Designing a minibinder against a bacterial DUF4440 domain-containing protein

Target, a DUF4440 domain-containing protein: MDFKTVIELEKKLLDPSVRKDSTAVDQLLDDSFIEFGTSGRTYDKKIIVERLSEEAPAVVEAYDFSAVQLAPDVIQLRFKTRRRTEDGSLTASLRSSIWKKSGQNWKMIFHQGTKTIP

Starting binder: SEEEELARLEEEYRSQLKELKAAYRAQKAIAAKKGSEYEKEVDAQFDAQWSALYKAFLGALSPEDREDWQHVFQ

Predicted structure:
């Protein structure tokens, strides 16, 4: 049940209607959230919340999810994404997210993307 | 400087996006009174306008800055 819940929360963060809603994004990310992006740069929660509302909507396919229970209140997700960039080329990435339960709610504390062959 | 040019381009984009979103909200309110087909048309126009604006913004950036903008959860 928790694995399915956390996978659905991850998918919400890829949904354009959620990404443009800064309040919804803020509620899904822990205040200590850090991302190691596919660009090789590090992003904190403030940057992410701002940037997601400023990107034009895009369709991102997420697939091949697996989940690992790291601790009673910590789940790691592993999955793949695929999208078409603005110049028409395909990109693909391997992704890992760590979600931690805070009270009754799961929040993402870490995300990492690694570029791969599409 | 390159940092000043990036900041200028980002601020210009944010200003243009803010204006586009304001126009969208006004058009959506009018369309809501007319029905769902009008709302879908306003949504489609907004999506197209935003995509074009974003593509132009990215095109004005250096390859490094463009990559930095394109990486988040994507």
């Amino acid at each position: 049940m928790d694995f399915k819940t956390v996978i659905e929360l991850e998918k919400k963060l890829l949904d354009p209607s959620v990404r443009k809603d800064s309040t919804a994004v803020d509620q899904l990310l822990d205040d200590s959230f850090i991302e190691f992006g596919t660009s090789g740069r590090t992003y904190d929660k403030k940057i992410i919340v701002e940037r997601l509302s400023e990107e034009a909507p895009a369709v991102v396919e997420a697939y091949d999810f697996s989940a690992v229970q790291l601790a009673p209140d910590v789940i790691q997700l592993r999955f793949k994404t695929r999208r078409r960039t603005e110049d028409g080329s395909l990109t693909a990435s391997l992704r890992s997210s760590i979600w931690k339960k805070s009270g009754q709610n799961w929040k993402m504390i870490f995300h990492q993307g690694t570029k791969t062959i599409p | 400087s390159e940092e000043e040019e990036l900041a200028r381009l980002e601020e210009e984009y944010r200003s243009q996006l803010k204006e586009l979103k304001a126009a969208y909200r006004a058009q959506k309110a009018i369309a809501a009174k007319k029905g769902s087909e009008y709302e879908k048309e306003v949504d489609a126009q907004f999506d197209a306008q935003w995509s074009a604006l974003y593509k132009a913004f990215l095109g004005a950036l250096s390859p490094e800055d463009r990559e930095d903008w394109q990486h988040v959860f994507q």

All structures here are computed rather than measured, as is every verdict on whether binding grows, fades or holds.

1. Problem: The starting binder is the parent sequence until a mutant improves on it. How does it respond to the replacements Y54T and D68W? Solution: The modelled interaction gets much weaker. Binder Y54 originally rests against target E55, A56 and E86, while binder D68 forms salt bridges with target R41 and R51 and a hydrogen bond to target Y43. The mutant cannot be placed reliably, and either replacement could be responsible.

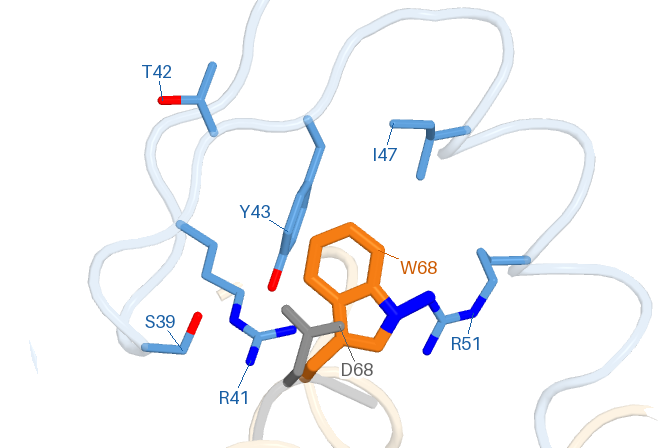
D68W near target R41, Y43 and R51, with the old side chain gray, the new one orange and target residues blue. In every panel, a dashed line is a polar contact in that particular model; the discussion ignores those that don't recur across predictions.

2. Problem: What do L58Y and E67N do? Solution: The modelled interaction stays about the same, so neither is kept. Tyrosine preserves the leucine's contact with target E86. Asparagine trades a salt bridge with target K115 for a hydrogen bond to the backbone of target S39, suggesting that this bridge is replaceable.

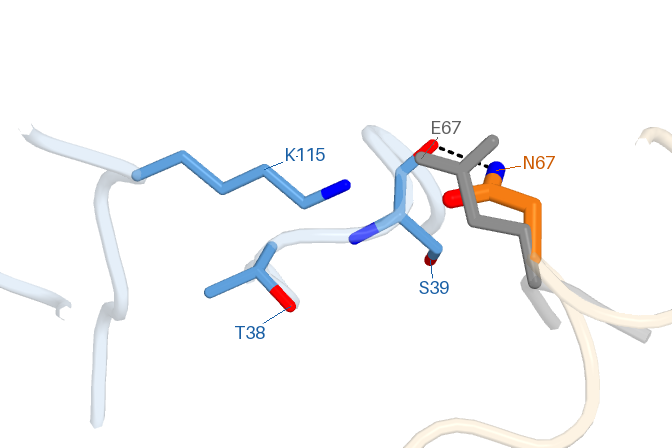
E67N beside target T38, S39 and K115.

3. Problem: How does a mutant with W50K and W69E fare? Solution: It is a far poorer predicted binder. In the parent sequence, W50 covers target E54 through P57, and binder W69 lies against target R51 and E54. No dependable binding arrangement emerges, perhaps because flexible, charged side chains cannot supply the rings' broad packing surfaces.

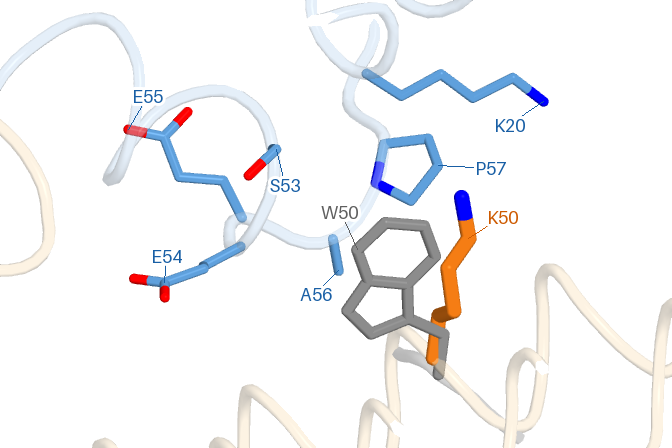
W50K overlaid on the parent's pose, by target E54 through P57.

4. Problem: What follows from R14I with L17V? Solution: The modelled interface deteriorates. Isoleucine still touches target E54 but cannot form the arginine's salt bridge to it, and the shorter valine hardly reaches that glutamate. Both may loosen the hold of the binder's first helix.

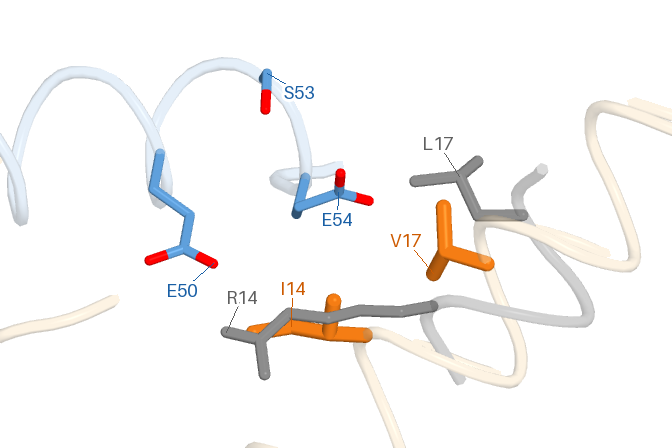
R14I and L17V facing target E50, S53 and E54.

5. Problem: How do L17Y and L58Q affect the design? Solution: This mutant is expected to be a weaker binder. Tyrosine keeps contact with target E54 and hydrogen-bonds to the backbone of target S53, but binder K21 loses its own bond there. Glutamine gives up the contact with target E86, so the losses seem to outweigh the gains.

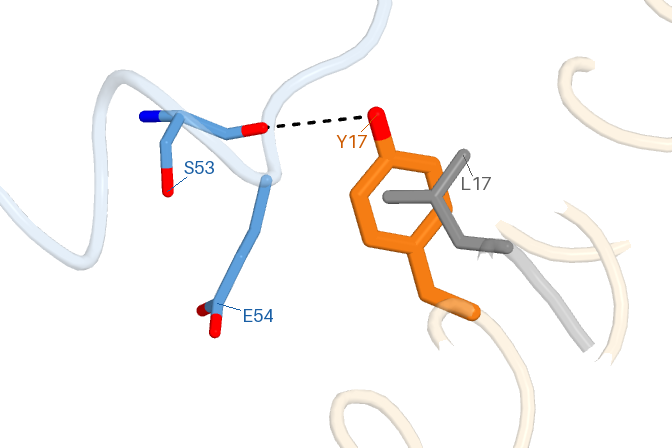
L17Y next to target S53 and E54.

6. Problem: What happens with E67S and W69S? Solution: The modelled interface deteriorates sharply. The replaced side chains supply a salt bridge to target K115 and packing against target R51 and E54, and without them the binder's placement is uncertain. Since mutant 2 tolerates losing that bridge, the missing tryptophan is the likelier cause.

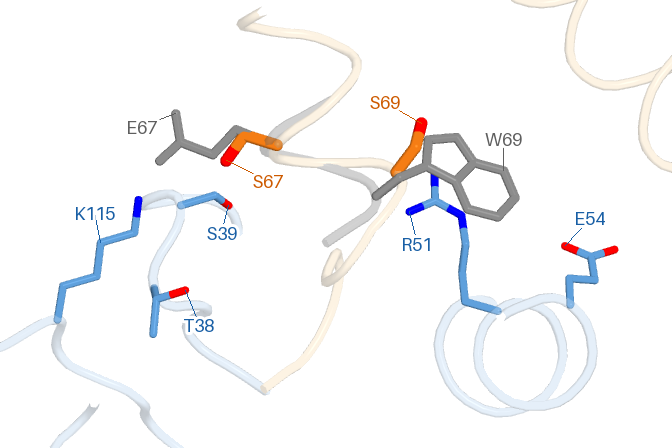
E67S and W69S overlaid on the parent's pose, near target R51, E54 and K115.

7. Problem: Where do W69Q and Q70K lead? Solution: The modelled interaction becomes far weaker. In the parent sequence, Q70 hydrogen-bonds to target E86, but the mutant yields no trustworthy complex to compare. This is the third poor result without binder W69, which suggests that its ring matters, although it is never replaced alone.

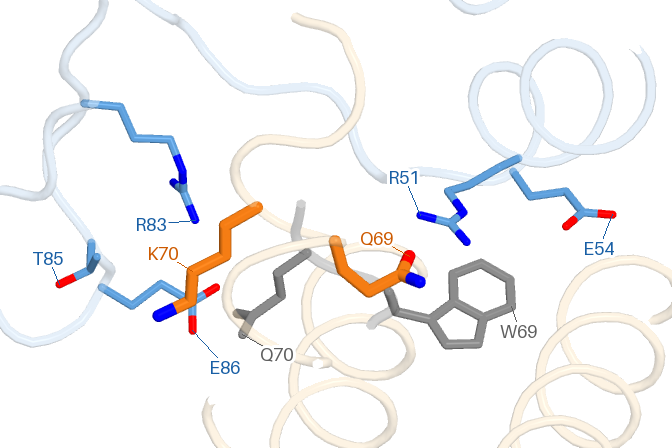
W69Q and Q70K with target R51, E54 and E86.

8. Problem: What is the effect of E64K with D68N? Solution: The modelled interface is about as good as before. Lysine turns a salt bridge with target R41 into a meeting of like charges, while asparagine exchanges its position's salt bridges for hydrogen bonds to target R41 and, through the binder backbone, target R51. Neither negative charge appears essential, though new contacts elsewhere may compensate.

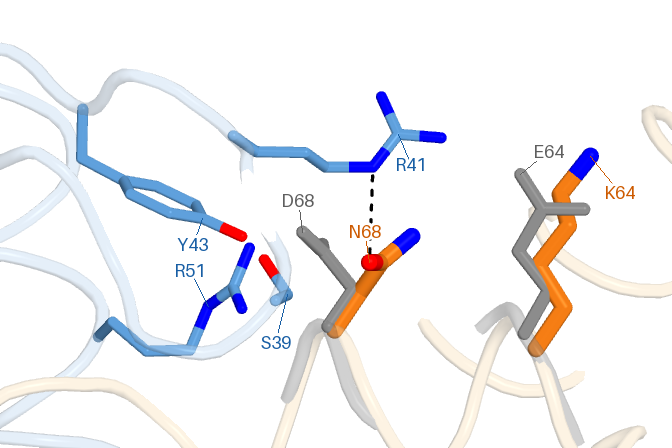
E64K and D68N near target R41, Y43 and R51.

9. Problem: What if D68N accompanies E67K instead? Solution: The mutant is a comparable predicted binder. Lysine loses the salt bridge to target K115 and only grazes target S39. Asparagine retains contact with target R41 and the hydrogen bond to target Y43, again suggesting that a neutral polar residue suffices here.

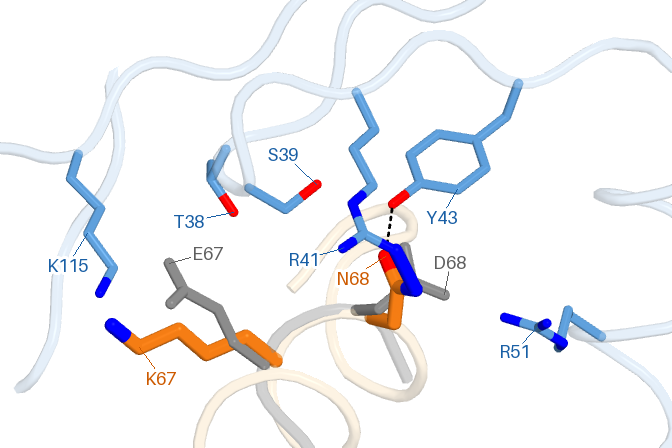
E67K and D68N among target S39, R41, Y43 and K115.

10. Problem: How do E10L and F73L compare with the parent sequence? Solution: The modelled interaction hardly changes. Binder position 10 makes little contact either way. Binder L73 leaves target F33 and L52 but keeps target M108 and H111, and its backbone hydrogen-bonds to target R19 and E35. An aromatic ring seems unnecessary at this position.

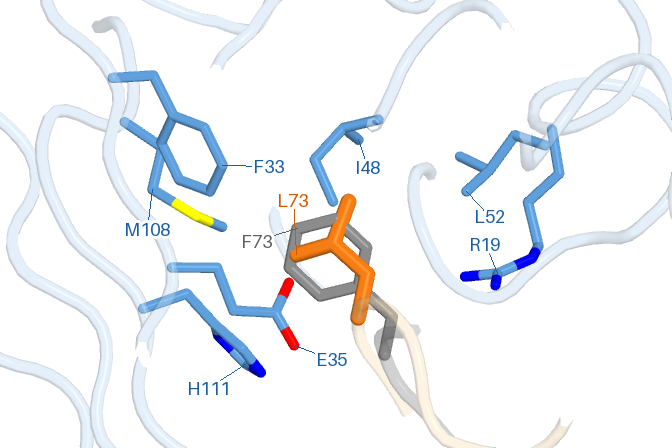
F73L among target R19, F33, E35, M108 and H111.

11. Problem: What comes of L58M and H71Y? Solution: The mutant is a poorer predicted binder. Tyrosine reaches target R83 and T91, whereas the histidine scarcely engages the target. However, methionine loses target E86, and binder D68 loses its salt bridge to target R51. The added contacts apparently fail to repay the losses.

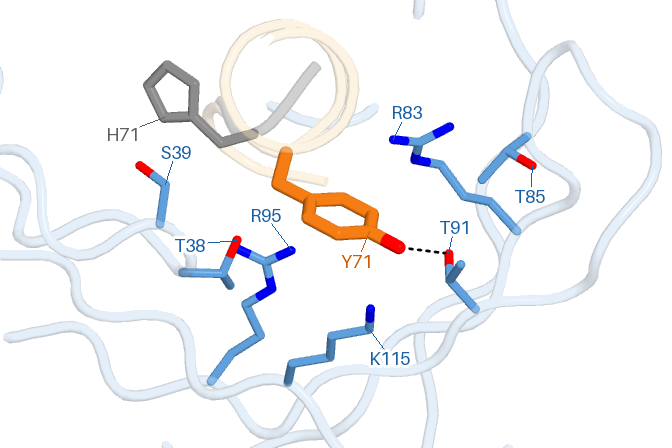
H71Y near target R83, T91 and R95.

12. Problem: How does the design respond to L58A and D68A? Solution: The modelled interaction gets weaker. Binder A58 only brushes target E86, and binder A68 touches target R41 without the former salt bridges or hydrogen bond. Given the tolerance for asparagine, polarity at binder position 68 may matter, though L58A could also contribute.

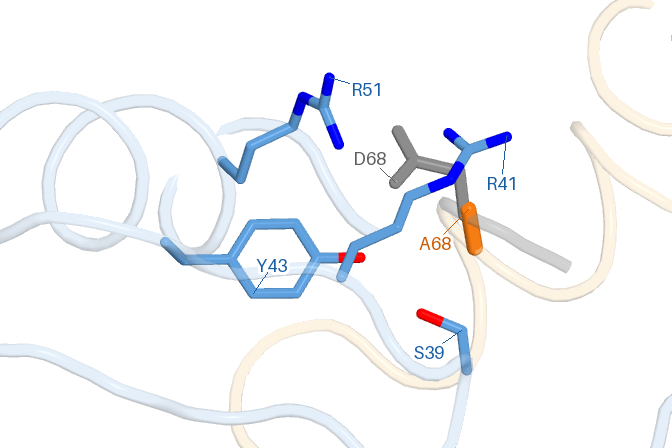
D68A beside target R41, Y43 and R51.

13. Problem: What results from L17E with E64P? Solution: The modelled interface deteriorates. Binder E17 puts a negative charge beside target E54, where repulsion is plausible. Proline touches target S39 and may disturb the binder's third helix, while binder positions 64 and 68 both lose their salt bridges to target R41.

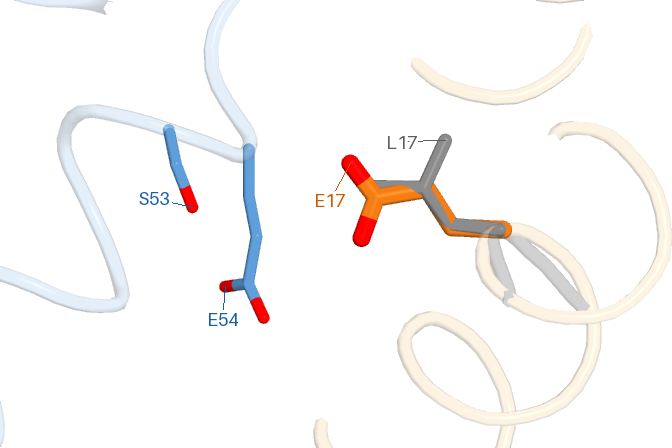
L17E by target S53 and E54, with the parent overlaid on the mutant's pose.

14. Problem: What difference do E10H and D68S make? Solution: The mutant is expected to bind about equally well, leaving the starting binder as the parent sequence. Histidine gains a hydrogen bond to target E54. Serine hydrogen-bonds to target R41 and, through its backbone, to target Y43 and R51, which may offset the lost salt bridges.

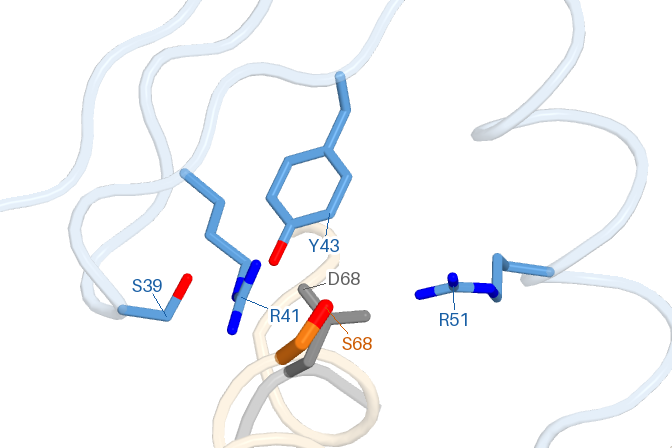
D68S facing target R41, Y43 and R51.

15. Problem: How does a mutant carrying A52V and F73G fare? Solution: The modelled interface improves, and this becomes the parent sequence. Binder position 52 has no lasting target contact before or after. Glycine gives up the ring's packing against target F33, L52, M108 and H111, and its backbone hydrogen-bonds to that histidine. The binder shifts, with its K55 replacing its L58 against target E86 and its D68 leaving target R41. A smaller, more flexible tail may permit a better fit, but neither replacement is tested alone.

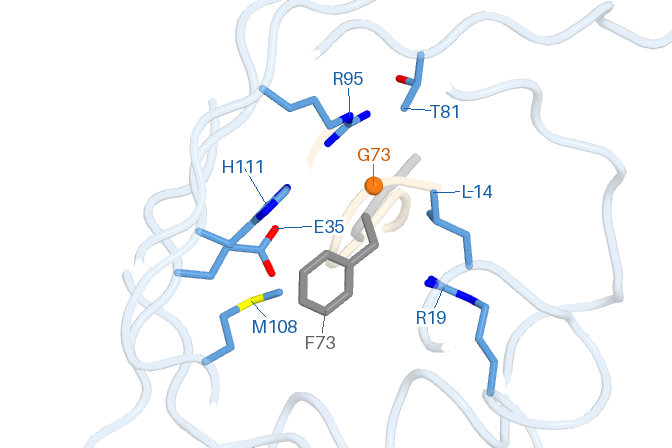
F73G near target R19, E35, M108 and H111.

16. Problem: What do Y54R and H71F do to this new parent sequence? Solution: The mutant is expected to be a much weaker binder. In the shifted parent, binder H71 hydrogen-bonds to target E35 and R51, and phenylalanine loses those bonds while keeping much of the packing. Arginine touches target E55 and A56 just as tyrosine does, so the contacts reveal no cost there, although Y54T also belongs to a very poor mutant.

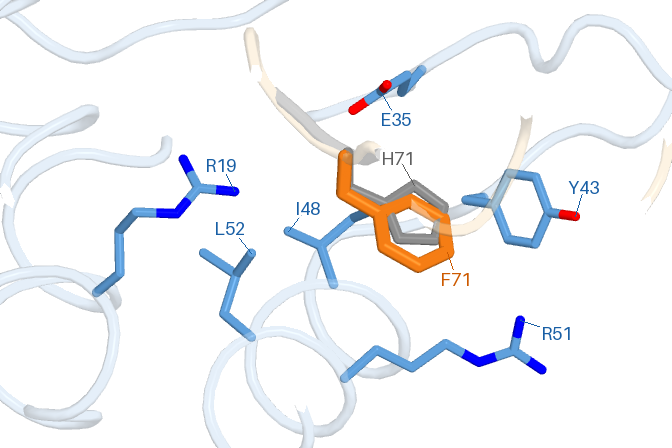
H71F among target E35, Y43, I48 and R51.

17. Problem: What happens when L17K joins W50Y? Solution: The modelled interaction gets much weaker. Lysine gains salt bridges to target E50 and E54, but tyrosine offers only a hydrogen bond to target E54 in place of the tryptophan's packing across target S53 through A56. The binder also moves. Charge pairing seems a poor substitute for that broad contact.

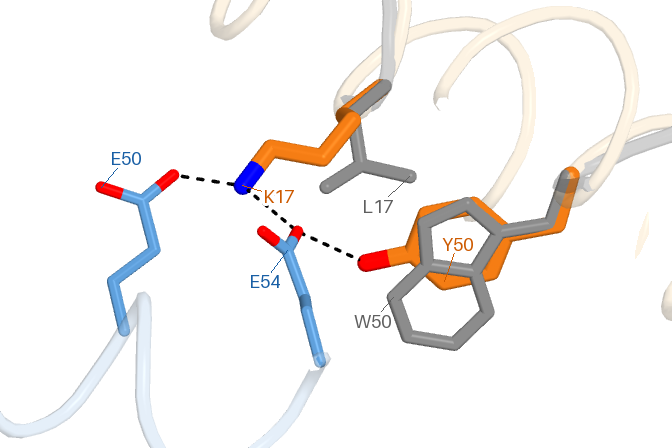
L17K and W50Y by target E50 and E54, with the parent overlaid on the mutant's pose.

18. Problem: What is the outcome of R14K with W69E? Solution: This is a poorer predicted binder. Lysine forms a salt bridge with target E50 instead of target E54. Glutamate pairs with target R51 but lacks the tryptophan's packing against target R51 and E54, again hinting that this spot favors a large ring over a complementary charge.

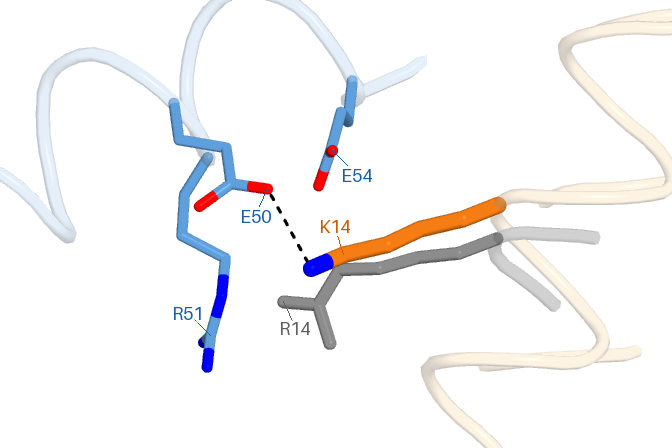
R14K beside target E50, R51 and E54.

19. Problem: How do H71D and Q74D affect the design? Solution: The modelled interaction gets stronger, and both replacements are kept. As the binder shifts, its position 71 leaves the area around target E35 and R51 to hydrogen-bond with the side chains of target T38, S39 and Y43 and the backbone of the first two. Binder position 74 exchanges target R19 and E55 for a salt bridge with target R95. Aspartate plausibly suits both sites, accepting hydrogen bonds at one and balancing positive charge at the other, but their contributions cannot be separated.

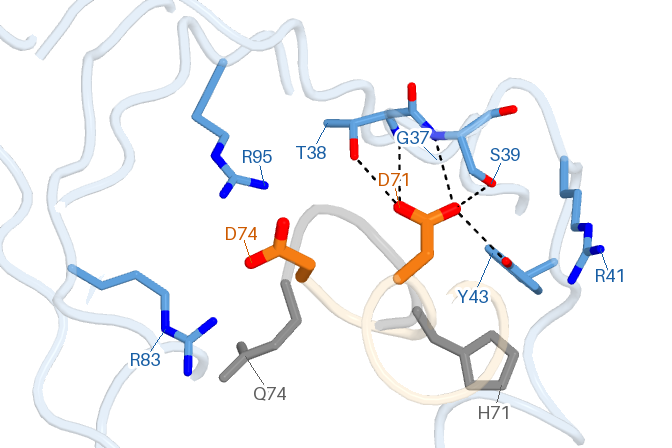
H71D and Q74D near target T38, S39, Y43 and R95, with the parent overlaid on the mutant's pose.

The best design overall is mutant 19, which carries A52V, H71D, F73G and Q74D. It is a far better predicted binder than the start, and its interface is modelled with confidence.

Final binder: SEEEELARLEEEYRSQLKELKAAYRAQKAIAAKKGSEYEKEVDAQFDAQWSVLYKAFLGALSPEDREDWQDVGD

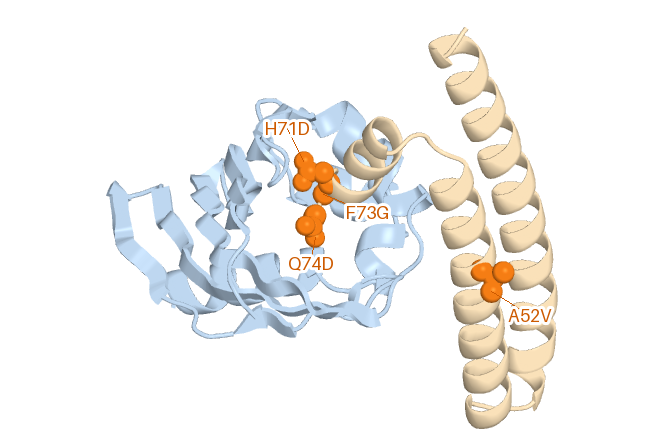
The final complex, with the target pale blue, the binder pale orange and side chains that differ from the start as orange spheres.

The predictions favor broad packing over target R51 and S53 through P57, supplied by the binder's aromatic Y13, W50, Y54 and W69 together with its L17. Nearby, binder R14 forms salt bridges with target E50 and E54. Binder position 68 seems to need a compact polar side chain, such as aspartate, asparagine or serine, facing target R41, Y43 and R51. In the binder's tail, the favored combination is D71 against target T38, S39 and Y43, a hydrophobic V72 against target I47 and I48, a glycine at 73 whose backbone bonds to target R19 and E35, and an acidic D74 paired with target R95.

Because replacements come in pairs, these preferences remain inferences. The predictions argue against exchanging binder W50, Y54 or W69 for smaller or charged residues, replacing binder L17, or putting tryptophan or alanine at binder position 68. Around target E54 in particular, they favor keeping the packing over trading it for new salt bridges.